# Mutating a minibinder against a CheW-like domain

The target was a CheW-like domain-containing protein from Imhoffiella purpurea.

Target sequence: MRAVIGQGNLIQLMHAPDMHEVPFCPDYCRHILAWEHGLLPLFDLSVWLRGQPRQRPLSCVGVVAFRGEDPAPRFGALALAAPPKRIDVDDAWACDLPESEMRWQPVCCSCFETGGEPFPILDLRRFFDLRPEPVGP

Starting minibinder: GPWSIRQRGDRVTFYNSDDGTYLEVRRRGDYLEFRALLPDEEETMRVNVDPDDPRPRVTVERRRLR

Modelled complex:
């Protein structure tokens, strides 16, 4: 299961992140990243969606920038199971989110299909600011 | 239960609306401060994040709230 984020939103890729475990935290956000004199909660999107512990080792951390309600940029941190790959998208490839992937619906802004596979586009503000409950078990 | 997780600069807070658990992580220079407010106690833990010393120093303080 793979999601897409805007290439301009990914501002840093970290192989050896300065991260620390937080006690009592939910499984999808077990670590805090020390970054740029501040802190970012480190989210694992697939743990959030599935409600199950990570089954693949963490490959790297991606830091993303996005626009919230304030004029200053917002930042978020994502645990990545693999280095991100560049993919081109076209509006002509837009598709509906498949019923088997409805867990994505609260956190994706659109979906596209290429090579017969759907790719949800992650809505960074919706995920980092709102975090609506995922659908279903 | 659903967690509310908020970030602002050097601070991250976690709040669980199901049981009222409140967690706060704050960066204070060369250490991180972890605060947990549980239903009947408060616990503070500090972890040294000195970049020249990879071993964190941990201190724990627990205080009953009732």
């Amino acid at each position: 299961m793979r999601a897409v984020i805007g290439q301009g939103n990914l501002i840093q890729l970290m192989h050896a992140p300065d991260m620390h475990e937080v006690p009592f935290c939910p499984d999808y956000c077990r670590h805090i990243l020390a970054w740029e004199h501040g802190l970012l909660p480190l989210f694992d999107l697939s743990v959030w969606l599935r409600g199950q512990p990570r089954q693949r080792p963490l490959s790297c951390v991606g830091v993303v920038a996005f626009r919230g309600e304030d004029p200053a940029p917002r930042f978020g941190a994502l645990a990545l199971a693999a280095p991100p790959k560049r993919i081109d998208v076209d509006d002509a490839w837009a598709c509906d989110l498949p019923e088997s992937e409805m867990r994505w619906q609260p956190v994706c802004c659109s979906c596209f299909e290429t090579g017969g596979e759907p790719f949800p586009i992650l809505d960074l503000r919706r995920f980092f600011d709102l975090r609506p409950e995922p659908v279903g078990p | 239960g659903p967690w509310s997780i908020r970030q602002r600069g050097d601070r991250v807070t976690f709040y669980n609306s199901d049981d009222g658990t409140y967690l706060e992580v704050r960066r204070r220079g060369d250490y991180l401060e972890f605060r947990a407010l549980l239903p009947d106690e408060e616990e503070t833990m500090r972890v040294n994040v000195d970049p020249d010393d990879p071993r964190p120093r941990v201190t724990v303080e627990r205080r009953r709230l009732r």

The design laid its strands across a largely nonpolar patch of the target. Binder Ile5, Val12, Phe14 and Val25 together covered target Cys29, Ile32, Leu39 and Pro41, while binder Leu23 and Ala36 met target Phe24. Binder Gln7, Gly9 and Arg27 hydrogen-bonded to the target backbone at Gly38 and Leu39.

All structures and binding outcomes here were predicted by modeling, not measured. Each step mutated the current lead, the best design so far, which at first was this starting design.

## Step 1: Binder positions 10, 27 and 32

With Asp10 to Phe, Arg27 to Glu and Leu32 to Trp, the binder was predicted to grip more loosely than the starting design, which remained the lead. Arg27 had reached along target His37, Gly38 and Leu39; the shorter Glu only grazed Leu39 and lost the hydrogen bond to Gly38. Phe10 and Trp32 added packing, but the binder shifted, and its Ile5 left target Tyr28 and Phe43.

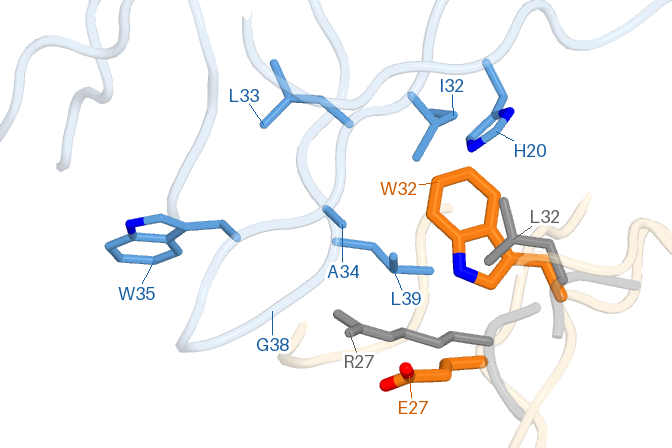
Leu32 to Trp and Arg27 to Glu, with old side chains gray, new ones orange, and target residues including His20, Ile32 and Leu39 blue. Each close-up shows one of several predicted models, with close polar atoms joined by dashes; the text goes by what most predictions agree on, which may be fewer bonds.

## Step 2: Binder positions 23, 43 and 51

Under the variant combining Leu23 to Ile, Glu43 to Ile and Pro51 to Lys, the modeled interaction was favored, and all three were carried forward. Glu43 had only brushed target Phe24, whereas Ile packed against it, plausibly a better partner for an aromatic ring than a carboxylate. Ile23 kept its predecessor's contacts, and Lys51 made no steady ones. No mutation could be credited alone.

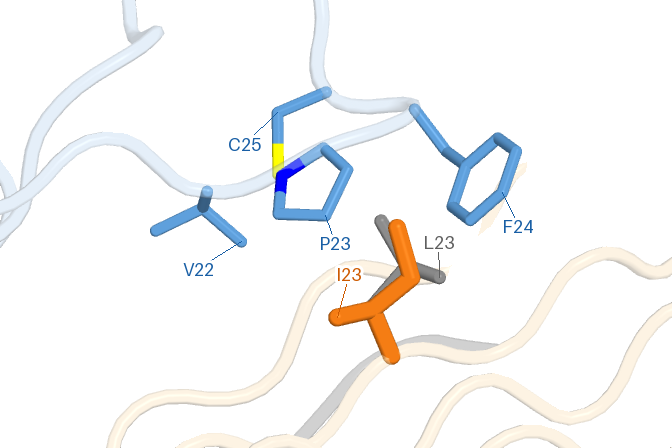
Leu23 to Ile beside target Phe24 and Cys25.

## Step 3: Binder positions 23, 27 and 38

Ile23 to Val, Arg27 to Asn and Leu38 to Lys, placed in the current lead, seemed unfavorable to predicted binding and were dropped. Val23, one carbon smaller, kept target Cys25 but lost Phe24. Asn27 no longer hydrogen-bonded to target Gly38. Lys38 still lay against target Phe24, though it brought a charge near that nonpolar ring.

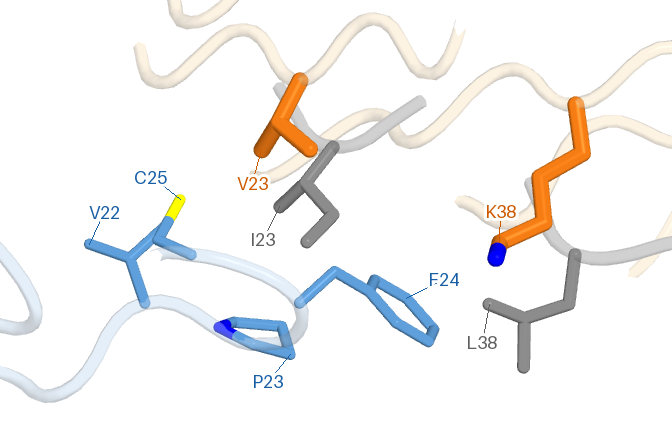
Ile23 to Val and Leu38 to Lys near target Phe24 and Cys25.

## Step 4: Binder positions 21, 34, 47 and 48

The computed binding call for Thr21 to Ile, Phe34 to Gln, Val47 to Leu and Asn48 to Pro was a gain, giving a new lead. Gln34 kept Phe's packing on target Val22 and added a hydrogen bond to the Glu21 backbone, which Phe's side chain could not make. The longer Leu47 packed against target His20, Pro48 grazed it, and Ile21 had no steady contact.

The binder's next loop also engaged, with Val49 hydrogen-bonding to target His20 and Lys51 to the backbone of target Met19. These bonds may have outweighed the new proximity of binder Asp50 to the like-charged target Asp18.

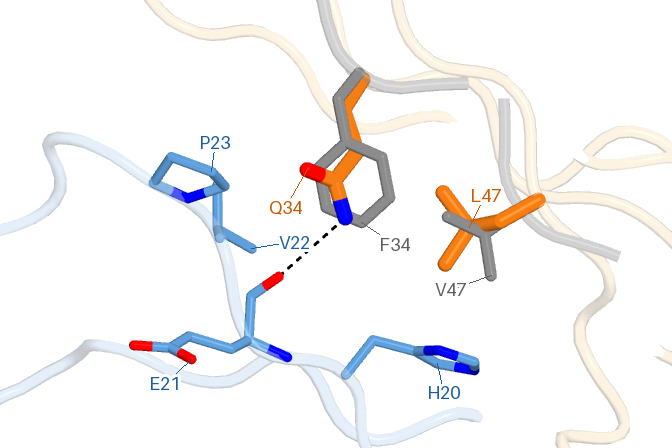
Phe34 to Gln and Val47 to Leu along target His20, Glu21 and Val22.

## Step 5: Binder positions 5, 12, 36 and 47

Computed against the current lead, Ile5 to Val, Val12 to Lys, Ala36 to Pro and Leu47 to Val were strongly negative for binding and were discarded. No reliable pose emerged, so explanations rested on the old contacts. Val12 had sat on target Ile32, Leu39 and Pro41, where Lys would probably bury a charge. Pro36, lacking a backbone NH, might also have disturbed its strand.

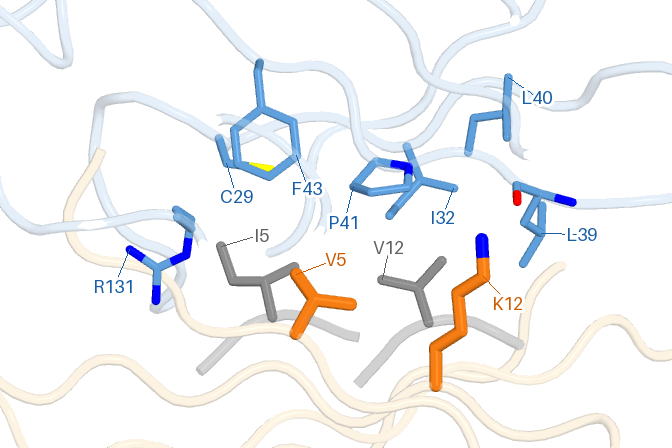
Ile5 to Val and Val12 to Lys, laid onto the earlier design's pose, near target Ile32, Leu39 and Pro41.

## Step 6: Binder positions 2, 27, 34 and 47

Once Pro2 to Gly, Arg27 to Leu, Gln34 to Glu and Leu47 to Val were made, the expected grip was looser, and the lead stood. Leu27 retained some packing but could not hydrogen-bond to target Gly38. Glu34, lacking Gln's amide donor, lost the bond to target Glu21. Val47 fell away from target His20, the bonds from binder Val49 and Lys51 vanished, and Gly2 scarcely reached target Glu133.

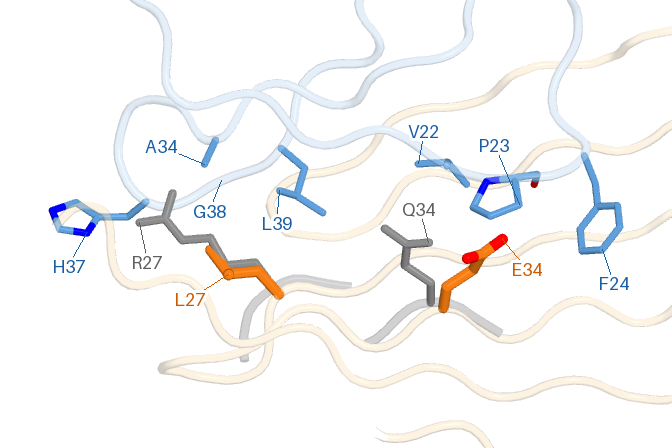
Arg27 to Leu and Gln34 to Glu with target Val22, His37, Gly38 and Leu39.

## Step 7: Binder positions 5 and 45

With Ile5 to Trp and Met45 to Tyr, the predicted interaction was disfavored, and neither was kept. Trp5 gained packing and a backbone hydrogen bond with target Leu130, but gave up Ile's contacts with Cys29 and Pro41. Tyr45 packed on target Pro23, which Met had only skimmed. The new contacts apparently did not repay the loss of Ile's fit.

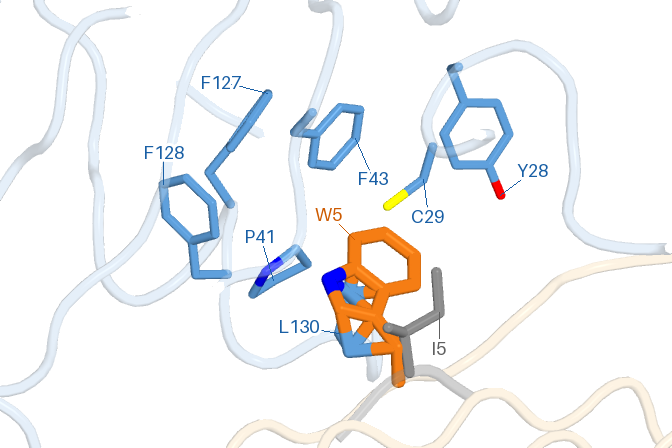
Ile5 to Trp among target Tyr28, Pro41, Phe43 and Leu130.

## Step 8: Binder positions 7, 12 and 43

Gln7 to Leu, Val12 to Trp and Ile43 to Tyr appeared highly unfavorable to modeled binding and were rejected. The variant could not be placed with confidence. Trp may have been too large for Val12's space against target Ile32, Leu39 and Pro41, and Leu could not reproduce Gln7's side-chain hydrogen bond to the Leu39 backbone. Tyr43's effect beside target Phe24 was unknown.

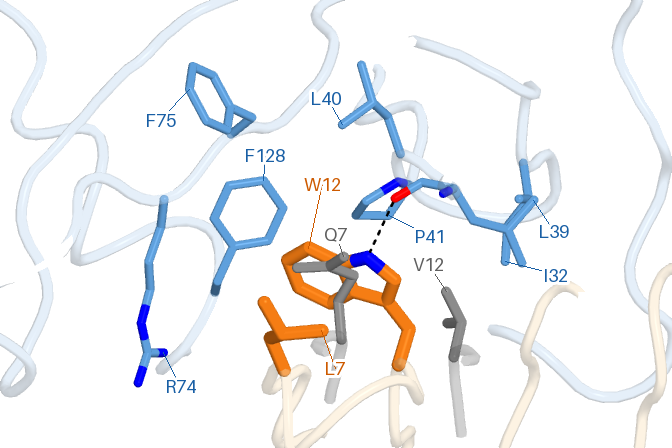
Val12 to Trp and Gln7 to Leu near target Ile32, Leu39, Leu40 and Pro41.

## Step 9: Binder positions 2, 27 and 34

For Pro2 to Asp, Arg27 to Val and Gln34 to Ser, the predicted call was a large loss, leaving the lead unchanged. Val27 kept only target Leu39, losing His37 and Gly38. Ser34, though polar, made no bond to target Glu21 and hardly met Val22, suggesting that reach mattered too. Asp2 lost Pro's contact with target Glu133, perhaps through charge repulsion.

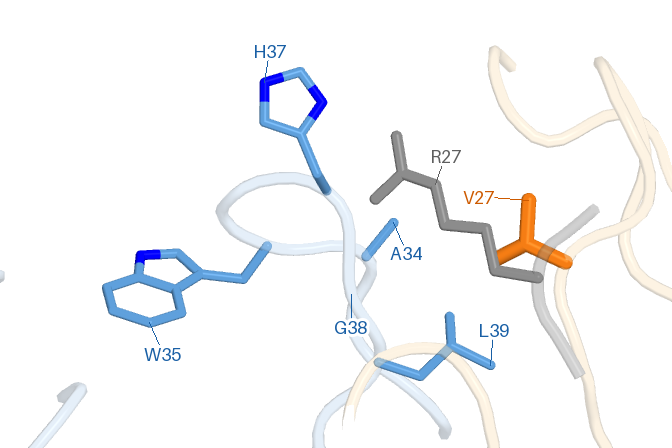
Arg27 to Val beside target His37, Gly38 and Leu39.

## Step 10: Binder positions 45 and 52

Compared with the current lead, Met45 to Ile and Asp52 to Ser were computed to be positive for binding, and both were adopted. Ile45 turned a glancing contact with target Pro23 into packing, and its branched side chain suits a strand. Position 52 had no steady target contact before or after. Packing was a plausible cause but was not isolated, and Tyr45 had also reached target Pro23 in step 7's losing variant.

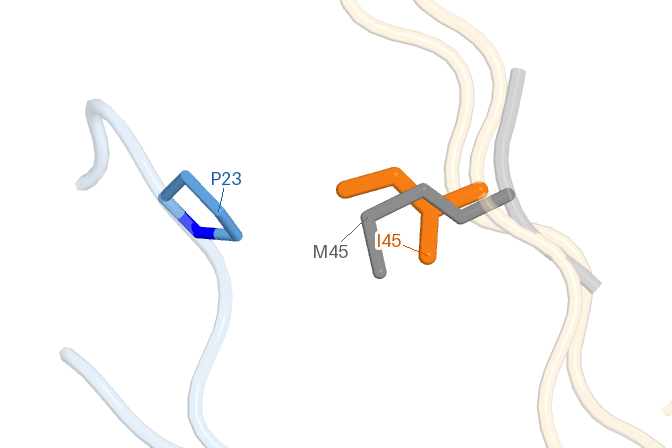
Met45 to Ile next to target Pro23.

## Step 11: Binder positions 2 and 25

After Pro2 to Gly and Val25 to Phe, the binder was predicted to hold on far more loosely, so both were dropped. Val25 had fitted against target Val22, Ile32 and Leu39. Phe lost Leu39 and the pose moved, separating binder Ile5, Gln7 and Arg27 from target Phe43, Leu40 and His37, respectively. The ring probably acted as a wedge, although Gly2 also lost target Glu133.

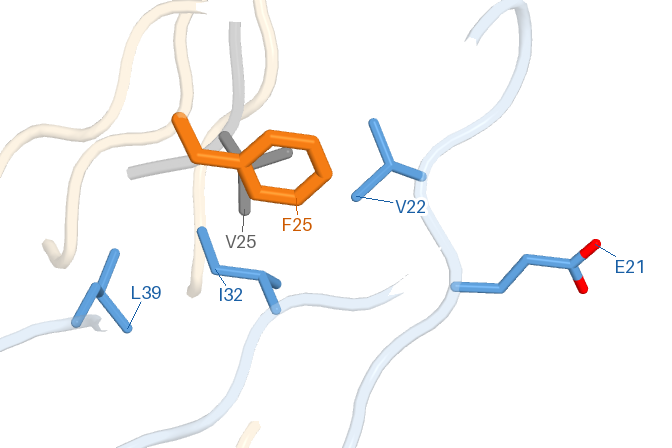
Val25 to Phe against target Val22, Ile32 and Leu39.

## Step 12: Binder positions 12, 15 and 27

Under Val12 to Phe, Tyr15 to Leu and Arg27 to Leu, the computed interaction was heavily disfavored, and the lead was retained. The model found no dependable pose. Leu27 had still allowed one in step 6, and Tyr15 had no steady target contact, so suspicion fell on Phe12. Like Lys and Trp, it was probably too large to sit against target Ile32, Leu39 and Pro41.

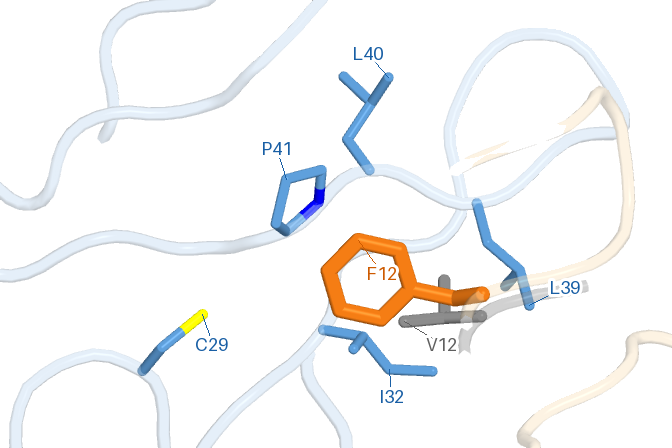
Val12 to Phe facing target Ile32, Leu39 and Pro41.

## Step 13: Binder positions 48 and 49

Pro48 to Asn and Val49 to Ala seemed unfavorable to predicted binding and were not kept. Both positions lost touch with target His20, including the hydrogen bond from Val49's backbone. Farther away, binder Arg27 lost its bond to target Gly38. Ala has the same backbone groups as Val, so the effect was probably indirect, perhaps a loosening of the loop without the rigid Pro.

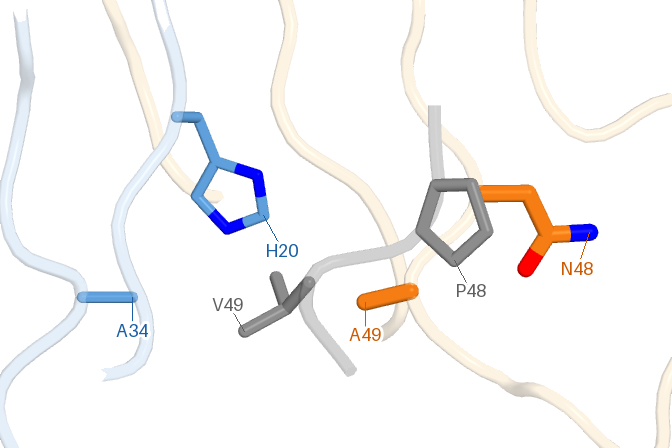
Val49 to Ala and Pro48 to Asn near target His20 and Ala34.

## Step 14: Binder positions 5, 7 and 10

The modeled call for Ile5 to Leu, Gln7 to Glu and Asp10 to Glu was a loss, and the lead stayed. Leu5, differing from Ile only in branching, kept target Pro41 but exchanged Tyr28, Cys29 and Phe43 for Phe128. Glu7 formed a salt bridge with target Arg74 while losing the Leu39 hydrogen bond and Leu40 packing. Glu10 remained peripheral. The salt bridge apparently could not cover these losses.

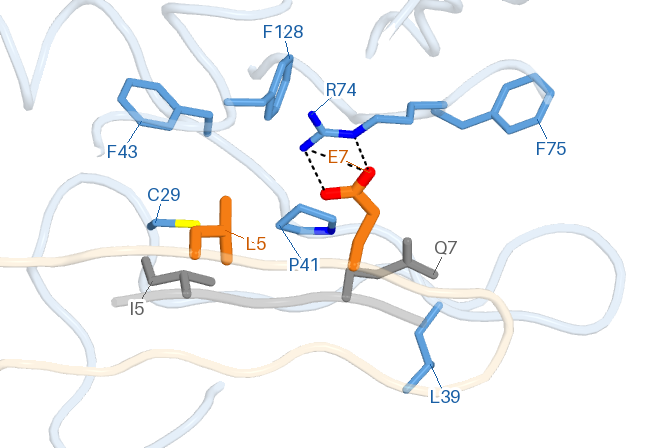
Ile5 to Leu and Gln7 to Glu with target Leu39, Pro41, Phe43 and Arg74.

## Step 15: Binder positions 23, 34 and 36

Computed against the current lead, Ile23 to Glu, Gln34 to Asn and Ala36 to Leu were sharply negative for binding and were discarded. Glu23 only skimmed target Phe24 and Cys25, nonpolar neighbors with little to offer a charge. Asn34 kept an amide but, being shorter, missed the bond to target Glu21. Leu36 still met target Phe24, while binder Arg27 came away from target His37 and lost its Gly38 bond.

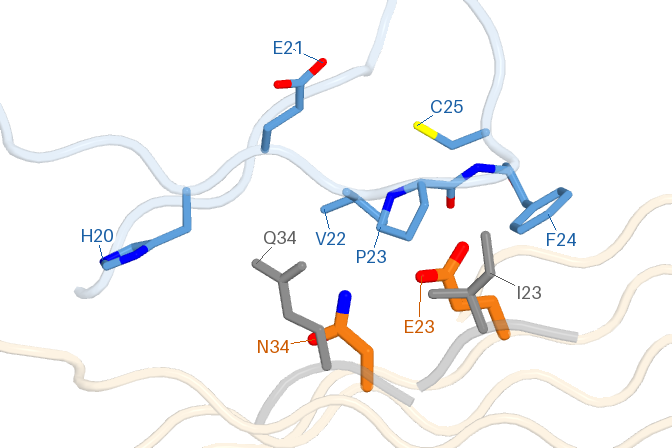
Ile23 to Glu and Gln34 to Asn along target Glu21 through Cys25.

## Step 16: Binder positions 15 and 47

With Tyr15 to Gln and Leu47 to Asn in place, the predicted grip was looser, and neither was adopted. Asn47 replaced Leu's packing on target His20 with a hydrogen bond, possibly a poor trade because polar groups must shed water to pair. Position 15 had no steady target contact either way, though an effect on the binder's own fold remained possible.

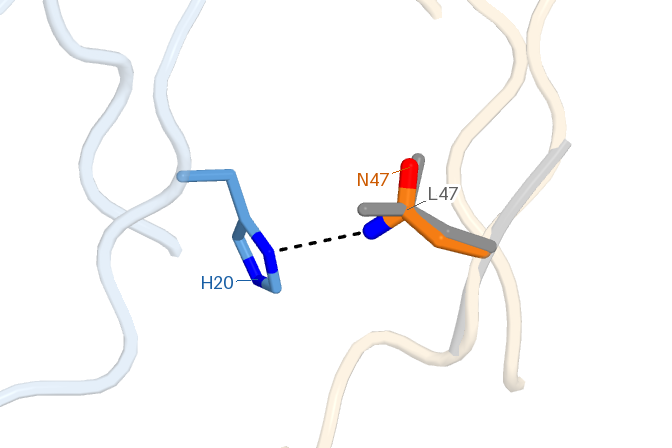
Leu47 to Asn beside target His20.

## Step 17: Binder positions 4, 7, 14 and 32

Under Ser4 to Thr, Gln7 to Asn, Phe14 to Met and Leu32 to Phe, the modeled interaction was disfavored, so the lead held. Asn7 bonded to the backbone of target Phe75 instead of Leu39. Met14 kept target Cys25 and Cys29 but lost Ile32, which binder Val12 also left. Thr4 gained target Asp129, and Phe32 gained target Ile32 and Ala34, but these additions apparently did not compensate.

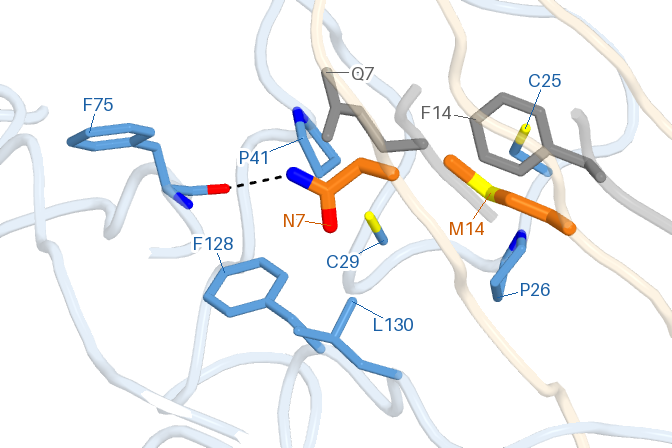
Gln7 to Asn and Phe14 to Met with target Cys25, Cys29, Pro41 and Phe75.

## Step 18: Binder positions 4, 7 and 49

Ser4 to Asp, Gln7 to Arg and Val49 to Ala appeared unfavorable to computed binding and were dropped. The mutated positions hardly explained why: Arg7 kept Gln's contacts, Asp4 grazed target Arg131, and Ala49 this time retained its backbone bond to target His20. The visible loss was binder Arg27's hold on target His37 and Gly38, as in step 13, which also included Ala49.

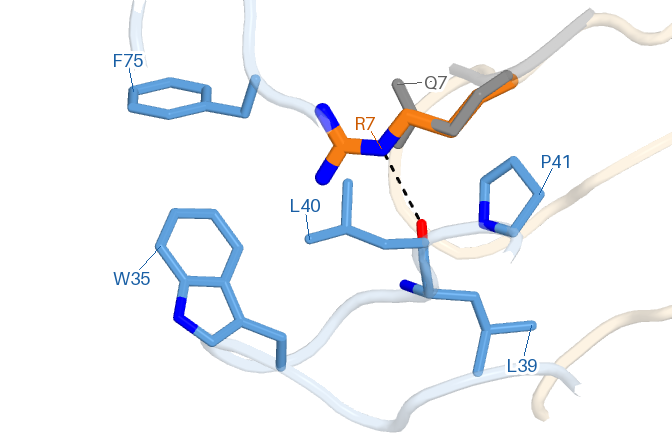
Gln7 to Arg beside target Leu39, Leu40 and Pro41.

## The final design and what this target favors

The best design came from step 10 and carried the mutations of steps 2, 4 and 10. It was predicted to bind far better than the start, with a confidently modeled interface.

Final sequence: GPWSIRQRGDRVTFYNSDDGIYIEVRRRGDYLEQRALLPDEEITIRLPVDKSDPRPRVTVERRRLR

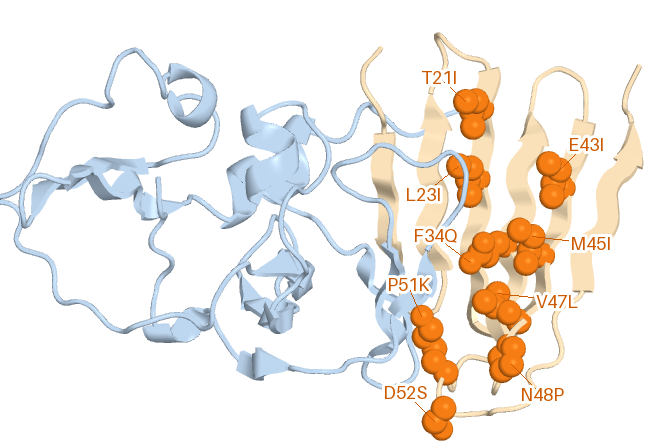
The whole final complex, with the target pale blue, the binder pale orange and side chains that differ from the start as orange spheres.

Because mutations came in groups, these preferences were inferences. The predictions favored a closely fitted nonpolar center, with binder Ile5, Val12, Phe14 and Val25 over target Cys29, Ile32, Leu39 and Pro41. Around target Pro23 and Phe24, they favored Ile at binder positions 23, 43 and 45, and against target His20, Leu47 followed by Pro48 and Val49.

Around that center, they favored long hydrogen-bond donors that reached the target backbone: binder Gln7 to target Leu39, binder Arg27 to target Gly38, and binder Gln34 to target Glu21.

The predictions argued against enlarging binder positions 12 and 25, putting charge at 12 or 23, reshaping Ile5, and shortening the donors or making them acidic. New contacts generally did not help when established ones were lost in exchange.